Antibody substitutions against an Lrp/AsnC family transcriptional regulator

The target is an Lrp/AsnC family transcriptional regulator from the TACK group of archaea, possibly a single domain of the full protein.

Target sequence: METGYILFSLKPGQKKDFILRIRKVKHVKEARLVLGNWDAIAKVEAEDVKELEKVFFNNIDKIPGLASSRLYIKACPRTRK

The binder is an antibody Fv, numbered sequentially along each chain.

Starting design: VH: QVQLVQSGAEVKKPGSSVKVSCKASGGLSPFDTISWVRQAPGQGLEWMGWILPVFDITNYAQKFQGRVIITADESSNTAYMELNSLKSEDTAVYYCAKNGEFKDSDDDWVYIDVMDIWGQGTMVTVSS VL: DIVLTQTPLSLPVSLGDQASISCRSSQSLEDSDGNTFLHWYLQKPGQSPKLLIYKVSDRASGVPDRFSGSGSGTDFTLKISRVEAEDLGVYFCSQTLDSKVITFGAGTKLELK

Folding the sequences together gives this model.
Amino acid sequence: METGYILFSLKPGQKKDFILRIRKVKHVKEARLVLGNWDAIAKVEAEDVKELEKVFFNNIDKIPGLASSRLYIKACPRTRK
Amino acid sequence: QVQLVQSGAEVKKPGSSVKVSCKASGGLSPFDTISWVRQAPGQGLEWMGWILPVFDITNYAQKFQGRVIITADESSNTAYMELNSLKSEDTAVYYCAKNGEFKDSDDDWVYIDVMDIWGQGTMVTVSS
Amino acid sequence: DIVLTQTPLSLPVSLGDQASISCRSSQSLEDSDGNTFLHWYLQKPGQSPKLLIYKVSDRASGVPDRFSGSGSGTDFTLKISRVEAEDLGVYFCSQTLDSKVITFGAGTKLELK
């Protein structure tokens, strides 16, 4: 299970529609509008990094209203026993 | 409700460094931002910078660039502010503060980069 | 940096008075979506600052309705309809239009005559 976080910049006037659409994407676990340096933030989870990137490029990056986005994949801790 | 608890008062000599801690005793949400603000005796508020711990993203006020280091330890829900090369004019109360989540006019929850929850403050005195 | 100019710097009042505090910004605090990033804090004597009003006119949780904020563009006002003793302290306006450069006004001390 891999976790990613996405920072969004959105086109003016499209923030509400964008947030409603992204919350419907299967792998998106949480999304919030932000009034600050970014316009929205999302948490995504998938089985592996390949699936995270697939969700990002195929589903999220194509949502109307998006100006830019950056996917940050949180590094998994090494497993120790 | 989140509460921010800061480390205790410190007395420092010029040229030294100070590191103030700020623990979120209700935990931090992944989207929380911690700001640092100082107030010299009898003076106003001066923003120093913030950190978004989930992304380890920091931003510093230009005045403090090169002297301040803001860090966070997610596992302990603690942020830190280190100020180097201390001078007497750095004598102040140092506050940490967390952004807030608010309902908008459509009853949706939104993060707003305001200083909603404040720590109790840490007095740092720089004297010879 | 965006400069915030507060007037007056000291506001003597009697309990029950109406009080009005002005904050003027060196540039518009409105973003491209029409949100305006002007906020008000109250610092009571010996306490940490507390968020009072965000986005010009929205009251923070637990803030009484005798506090109201108004304004647009560069000119903003905080009003207290009937001053109570717990309202005494220093009021700061603050802007977060560009969260990379947060600034505060110099403060307005609300104090008894």

The site on the target includes a strand surface (Y5, L7, I41, Y72), the strand stretch R32 to L35 and the following loop through W38, and the helical residues K15, K16 and R23. All structures and binding effects described here are computed, not measured. Each design modifies the best one so far, the incumbent, and is compared with it.

1. The first substitution is light-chain S99->L in CDR-L3, where serine rests against target N37. Predicted affinity is essentially unchanged, and the starting design remains the incumbent. Leucine reaches G36 as well as N37, but heavy-chain contacts with target I41 and L35 lapse, perhaps cancelling any gain.

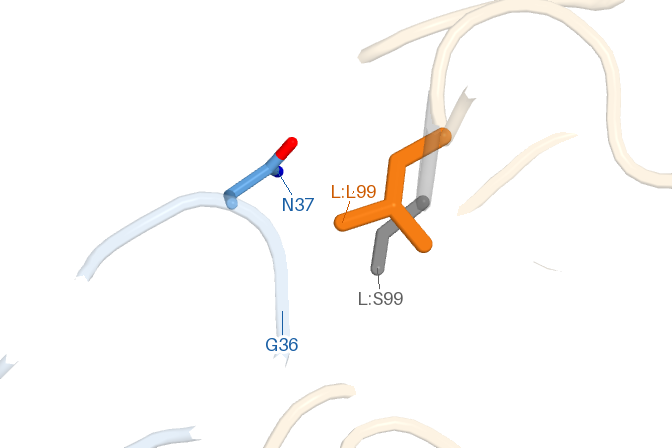
Light-chain S99->L beside target G36 and N37, with the old side chain in gray, the new one in orange and target residues in blue. Each close-up shows one of several predicted models, with close polar atoms joined by dashes; the text follows the consensus of the predictions, so the two can differ.

2. Heavy-chain I112->T alters a CDR-H3 residue that packs against target L35. The design ranks lower and is dropped. Threonine only grazes L35, and contacts with target G36, P12 and K15 loosen elsewhere. A smaller, more polar side chain probably covers the leucine too poorly.

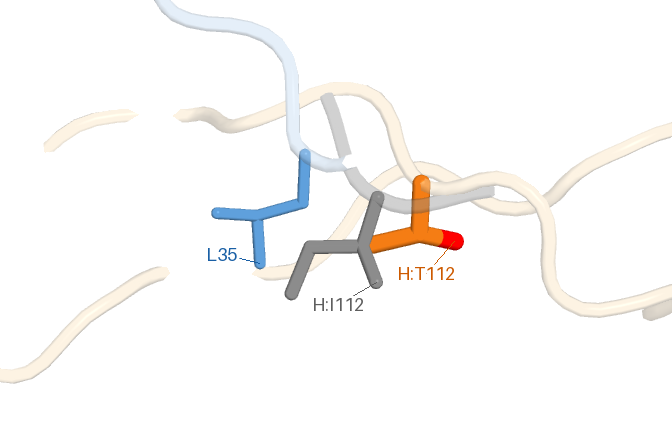
Heavy-chain I112->T beside target L35.

3. In CDR-L1, light-chain D33 forms a salt bridge with target K15 and a hydrogen bond to the G13 backbone. With D33->Y, predicted binding is weaker. Tyrosine lies along target K11, P12, G13 and K15 and bonds to the backbone of L10 and K11, but it cannot pair charges with K15. The salt bridge seems worth more than the broader contact.

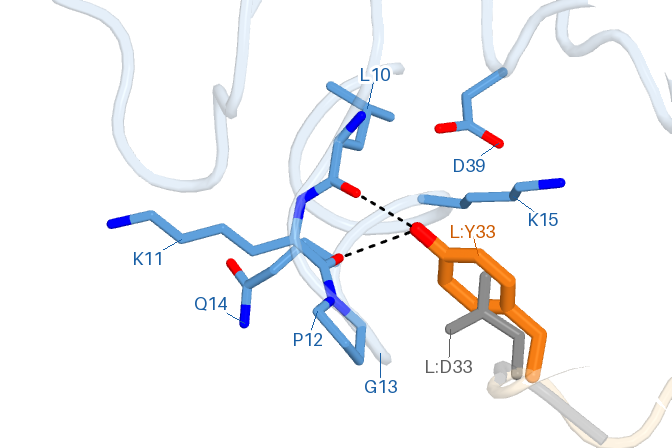
Light-chain D33->Y near target L10 through K15.

4. Heavy-chain F55->Y adds a hydroxyl to a CDR-H2 ring that sits against target Y5, L7, I41 and Y72. The substitution is computed to be unfavorable. Tyrosine keeps the other partners but loses I41, suggesting that this largely nonpolar patch accommodates the hydroxyl poorly.

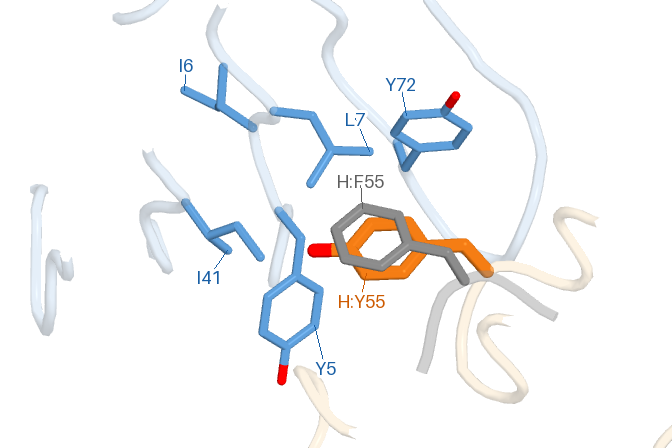
Heavy-chain F55->Y among target Y5, L7, I41 and Y72.

5. Next comes heavy-chain V110->K, at a CDR-H3 position touching target L33 and L35. Predicted affinity decreases. The complex cannot be modelled with confidence, so the new contacts are unknown, although a positive charge would plausibly fit badly between leucines on a lysine-rich target.

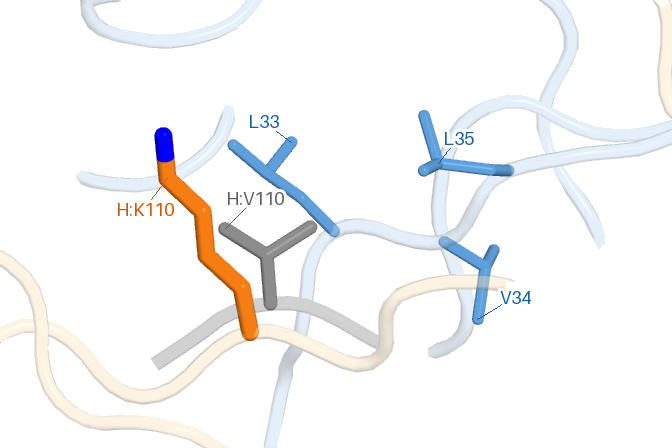
Heavy-chain V110->K with target L33, V34 and L35.

6. Heavy-chain Y111, also in CDR-H3, packs against target R32 and V34 while its backbone hydrogen-bonds to that of L33 and L35. The Y111->I design ranks higher and becomes the incumbent. Isoleucine preserves all these interactions, while heavy-chain F31 and V54 lose some packing, so the contacts do not explain the gain. One possibility is that a beta-branched residue favors the extended backbone needed to pair with the target strand.

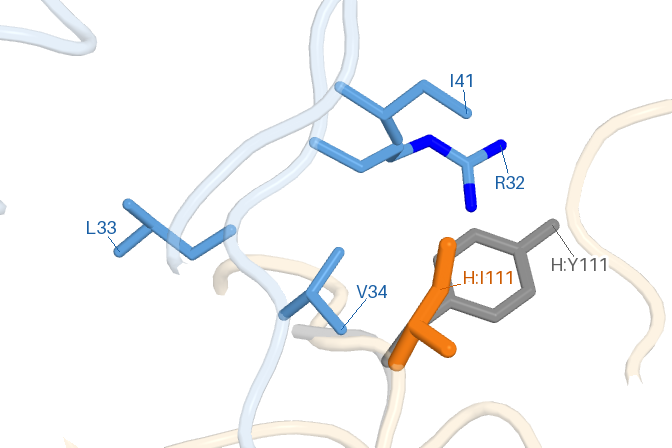
Heavy-chain Y111->I beside target R32, L33 and V34.

7. This design combines heavy-chain F55->W, on the target's Y5, L7, I41 and Y72 patch, with heavy-chain V110->W, next to target L33 and L35. The pair is expected to reduce affinity and is discarded. W55 keeps the same partners and W110 adds K15 and V34, while heavy-chain I57 loses target W38. The extra bulk may strain the fit, but neither tryptophan can be blamed individually.

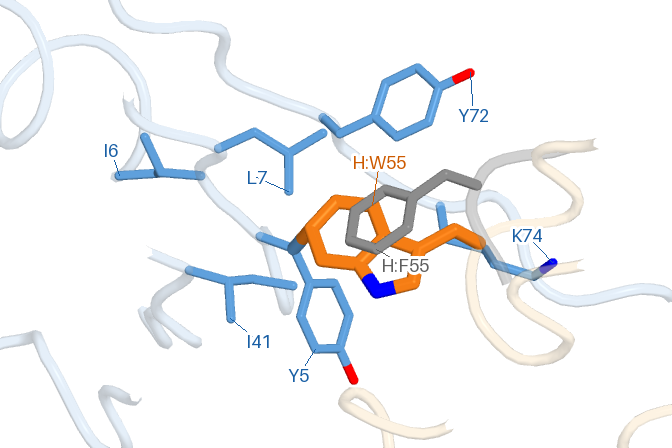
Heavy-chain F55->W among target Y5, L7, I41 and Y72.

8. Heavy-chain F31->E replaces a CDR-H1 ring lying against target E30, R32 and I41. Predicted binding weakens. Glutamate forms a salt bridge with R32 but gives up the ring's packing and brings a like charge near E30. Covering this surface appears to matter more than pairing with the arginine.

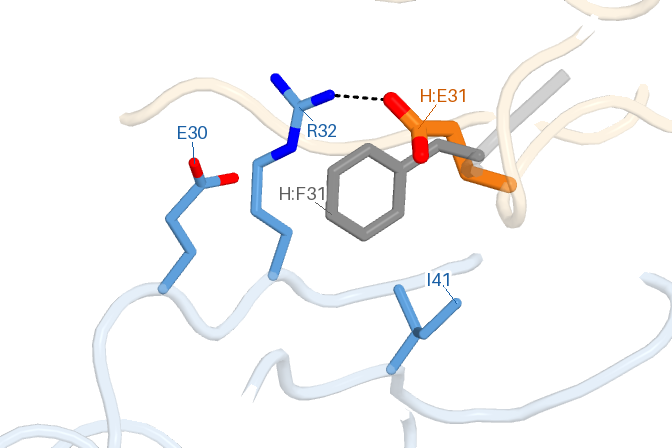
Heavy-chain F31->E near target E30, R32 and I41.

9. Heavy-chain D113->N removes a charge from a CDR-H3 residue that touches target G36 and shares a backbone hydrogen bond with L35. The design ranks about level, so the incumbent stays. Asparagine loses G36 but keeps the hydrogen bond, which may be this position's main contribution.

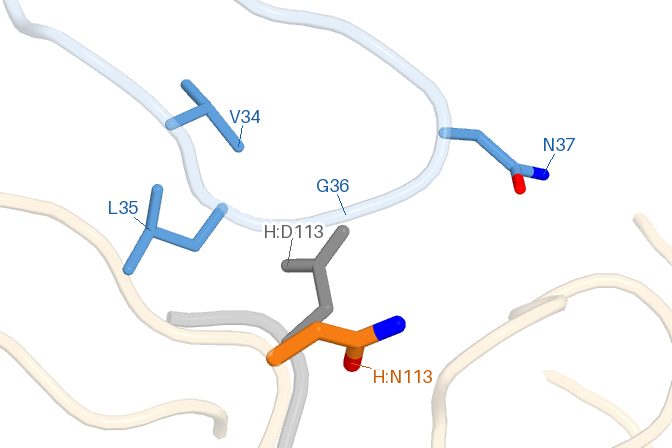
Heavy-chain D113->N along target V34 through N37.

10. Heavy-chain I57->L in CDR-H2 is paired with light-chain K55->L in CDR-L2. The isoleucine touches target W38 and Y72, and the lysine touches L35. Predicted affinity increases, and both substitutions are carried forward. Heavy-chain L57 keeps only W38 and light-chain L55 hardly reaches L35, but heavy-chain F31 and V54 regain target Y5, and F31 also regains A42. Better seating of these loops or removal of a positive charge could be responsible; the substitutions are not tested separately.

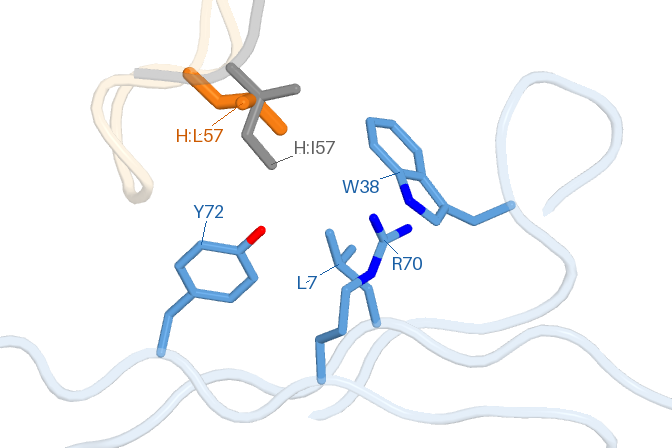
Heavy-chain I57->L near target L7, W38 and Y72.

11. Heavy-chain D108 in CDR-H3 forms a salt bridge with target R23, and light-chain F37 in CDR-L1 packs against L35. With D108->S and F37->N together, the design ranks far lower. Neither new residue holds a stable contact, and the bridge from heavy-chain D104 to target K16 also disappears. Losing charge pairs and nonpolar cover at once probably explains the large drop, though their shares are unknown.

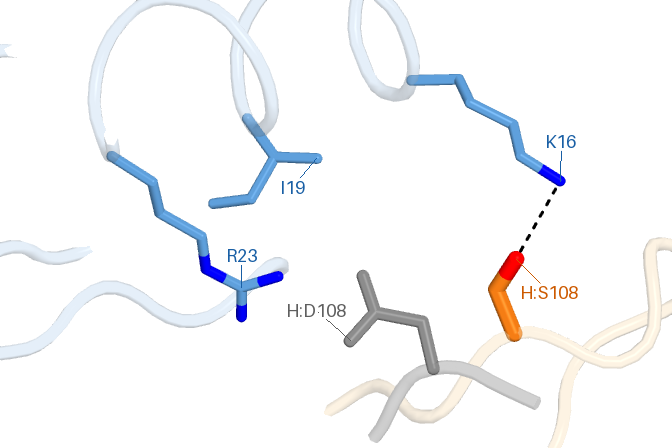
Heavy-chain D108->S near target K16, I19 and R23.

12. Heavy-chain F31->N is joined by light-chain F37->L. In the incumbent, F31 spans target Y5, E30, R32, I41 and A42, while F37 meets L35. The combination is computed to be unfavorable. N31 merely brushes R32 and I41, and L37 makes only marginal contact with L35. Either loss of packing could contribute.

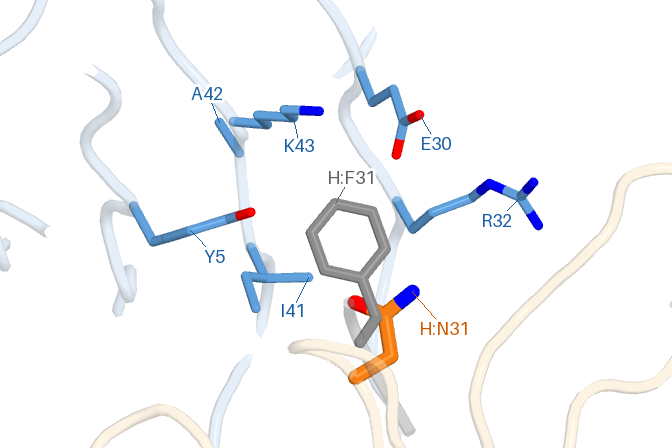
Heavy-chain F31->N facing target Y5, E30, R32, I41 and A42.

13. Heavy-chain F31->N appears again, now with heavy-chain W50->L, at a CDR-H2 position that currently only skims target N37. Predicted affinity falls below the incumbent's. N31 again leaves most of its patch uncovered, and L50 has no lasting contact. Together with design 8, this points to the missing F31 ring, although W50 may also matter.

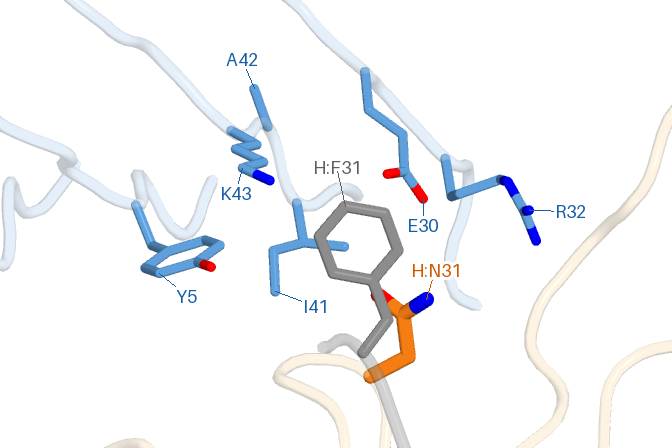
Heavy-chain F31->N, from the design with W50->L, facing target Y5, E30, R32 and I41.

14. Heavy-chain D113->F puts a ring where aspartate touches target G36 and hydrogen-bonds to the backbones of L35 and N37. Predicted binding is about the same, and the substitution is not kept. Phenylalanine packs against N37 and retains the L35 bond. As with asparagine, the main chain seems to matter more than the side chain.

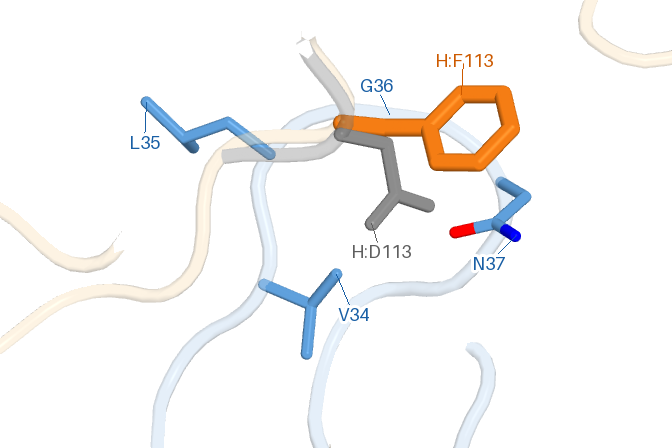
Heavy-chain D113->F along target V34 through N37.

15. Heavy-chain E101->W changes a CDR-H3 residue that forms a salt bridge with target R32. It is expected to enhance affinity, and this design becomes the incumbent. Tryptophan packs against R32, possibly through a cation-pi interaction, while heavy-chain D108 takes over the salt bridge. The arginine thus gains cover and still has a charge partner. Heavy-chain T33 also picks up target W38, and light-chain D33 reaches P12.

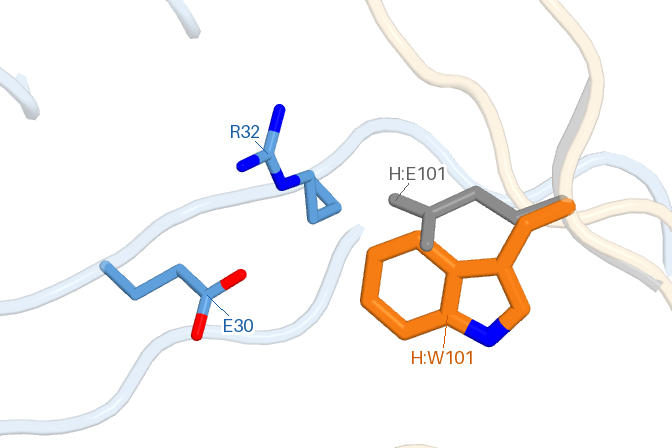
Heavy-chain E101->W beside target E30 and R32.

16. Light-chain F37->L is tested alone, replacing the ring against target L35. Predicted affinity holds roughly steady, leaving the incumbent in place. Leucine still packs against L35, and light-chain L55 joins it. A nonpolar side chain seems sufficient, which hints that F31->N drove the loss in design 12, although the background has since changed.

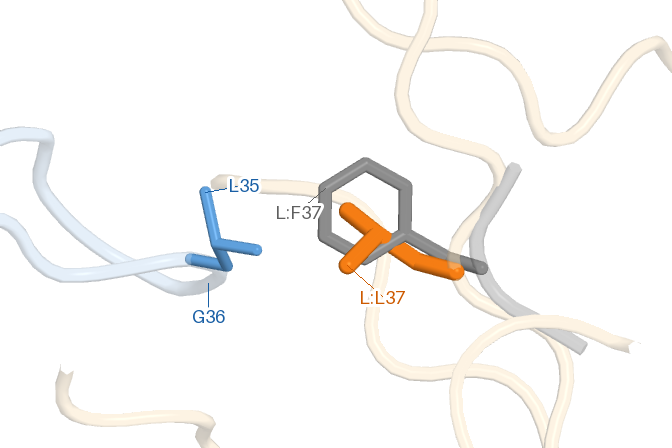
Light-chain F37->L beside target L35 and G36.

The best overall is design 15, carrying heavy-chain I57->L, E101->W and Y111->I with light-chain K55->L. It ranks far higher than the starting design, and its interface is predicted with confidence.

Final design: VH: QVQLVQSGAEVKKPGSSVKVSCKASGGLSPFDTISWVRQAPGQGLEWMGWILPVFDLTNYAQKFQGRVIITADESSNTAYMELNSLKSEDTAVYYCAKNGWFKDSDDDWVIIDVMDIWGQGTMVTVSS VL: DIVLTQTPLSLPVSLGDQASISCRSSQSLEDSDGNTFLHWYLQKPGQSPKLLIYLVSDRASGVPDRFSGSGSGTDFTLKISRVEAEDLGVYFCSQTLDSKVITFGAGTKLELK

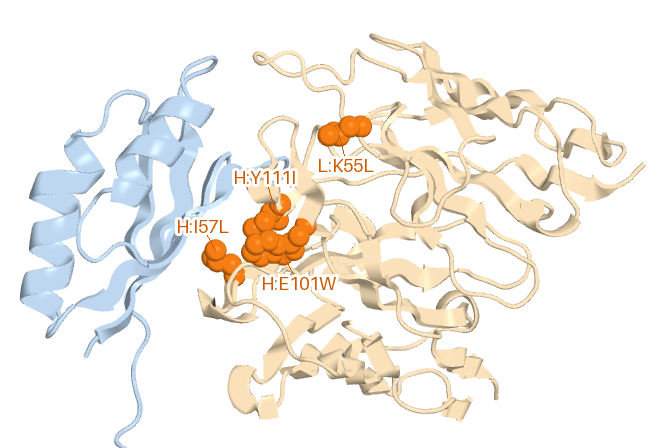
The final complex, with the target in pale blue, the binder in pale orange and the side chains that differ from the start as orange spheres.

Against this target, the predictions favor a CDR-H3 whose backbone pairs with target L33 and L35, with isoleucine preferred to tyrosine at heavy-chain 111. They favor nonpolar cover for L35 from heavy-chain V110 and I112 and from phenylalanine or leucine at light-chain 37. Phenylalanines at heavy-chain 31 and 55 suit the surface around target Y5 and I41, and tryptophan at heavy-chain 101 suits R32. Acidic residues are best kept at light-chain 33 for target K15 and, on less direct evidence, at heavy-chain 104, 106 and 108 for K16, R23 and R32.

Heavy-chain 113 and light-chain 99 tolerate the changes tried, without predicted gain. The predictions disfavor polar or charged replacements at the nonpolar contacts, tryptophans at heavy-chain 55 and 110 together, and trading away a salt bridge when no other residue takes it over.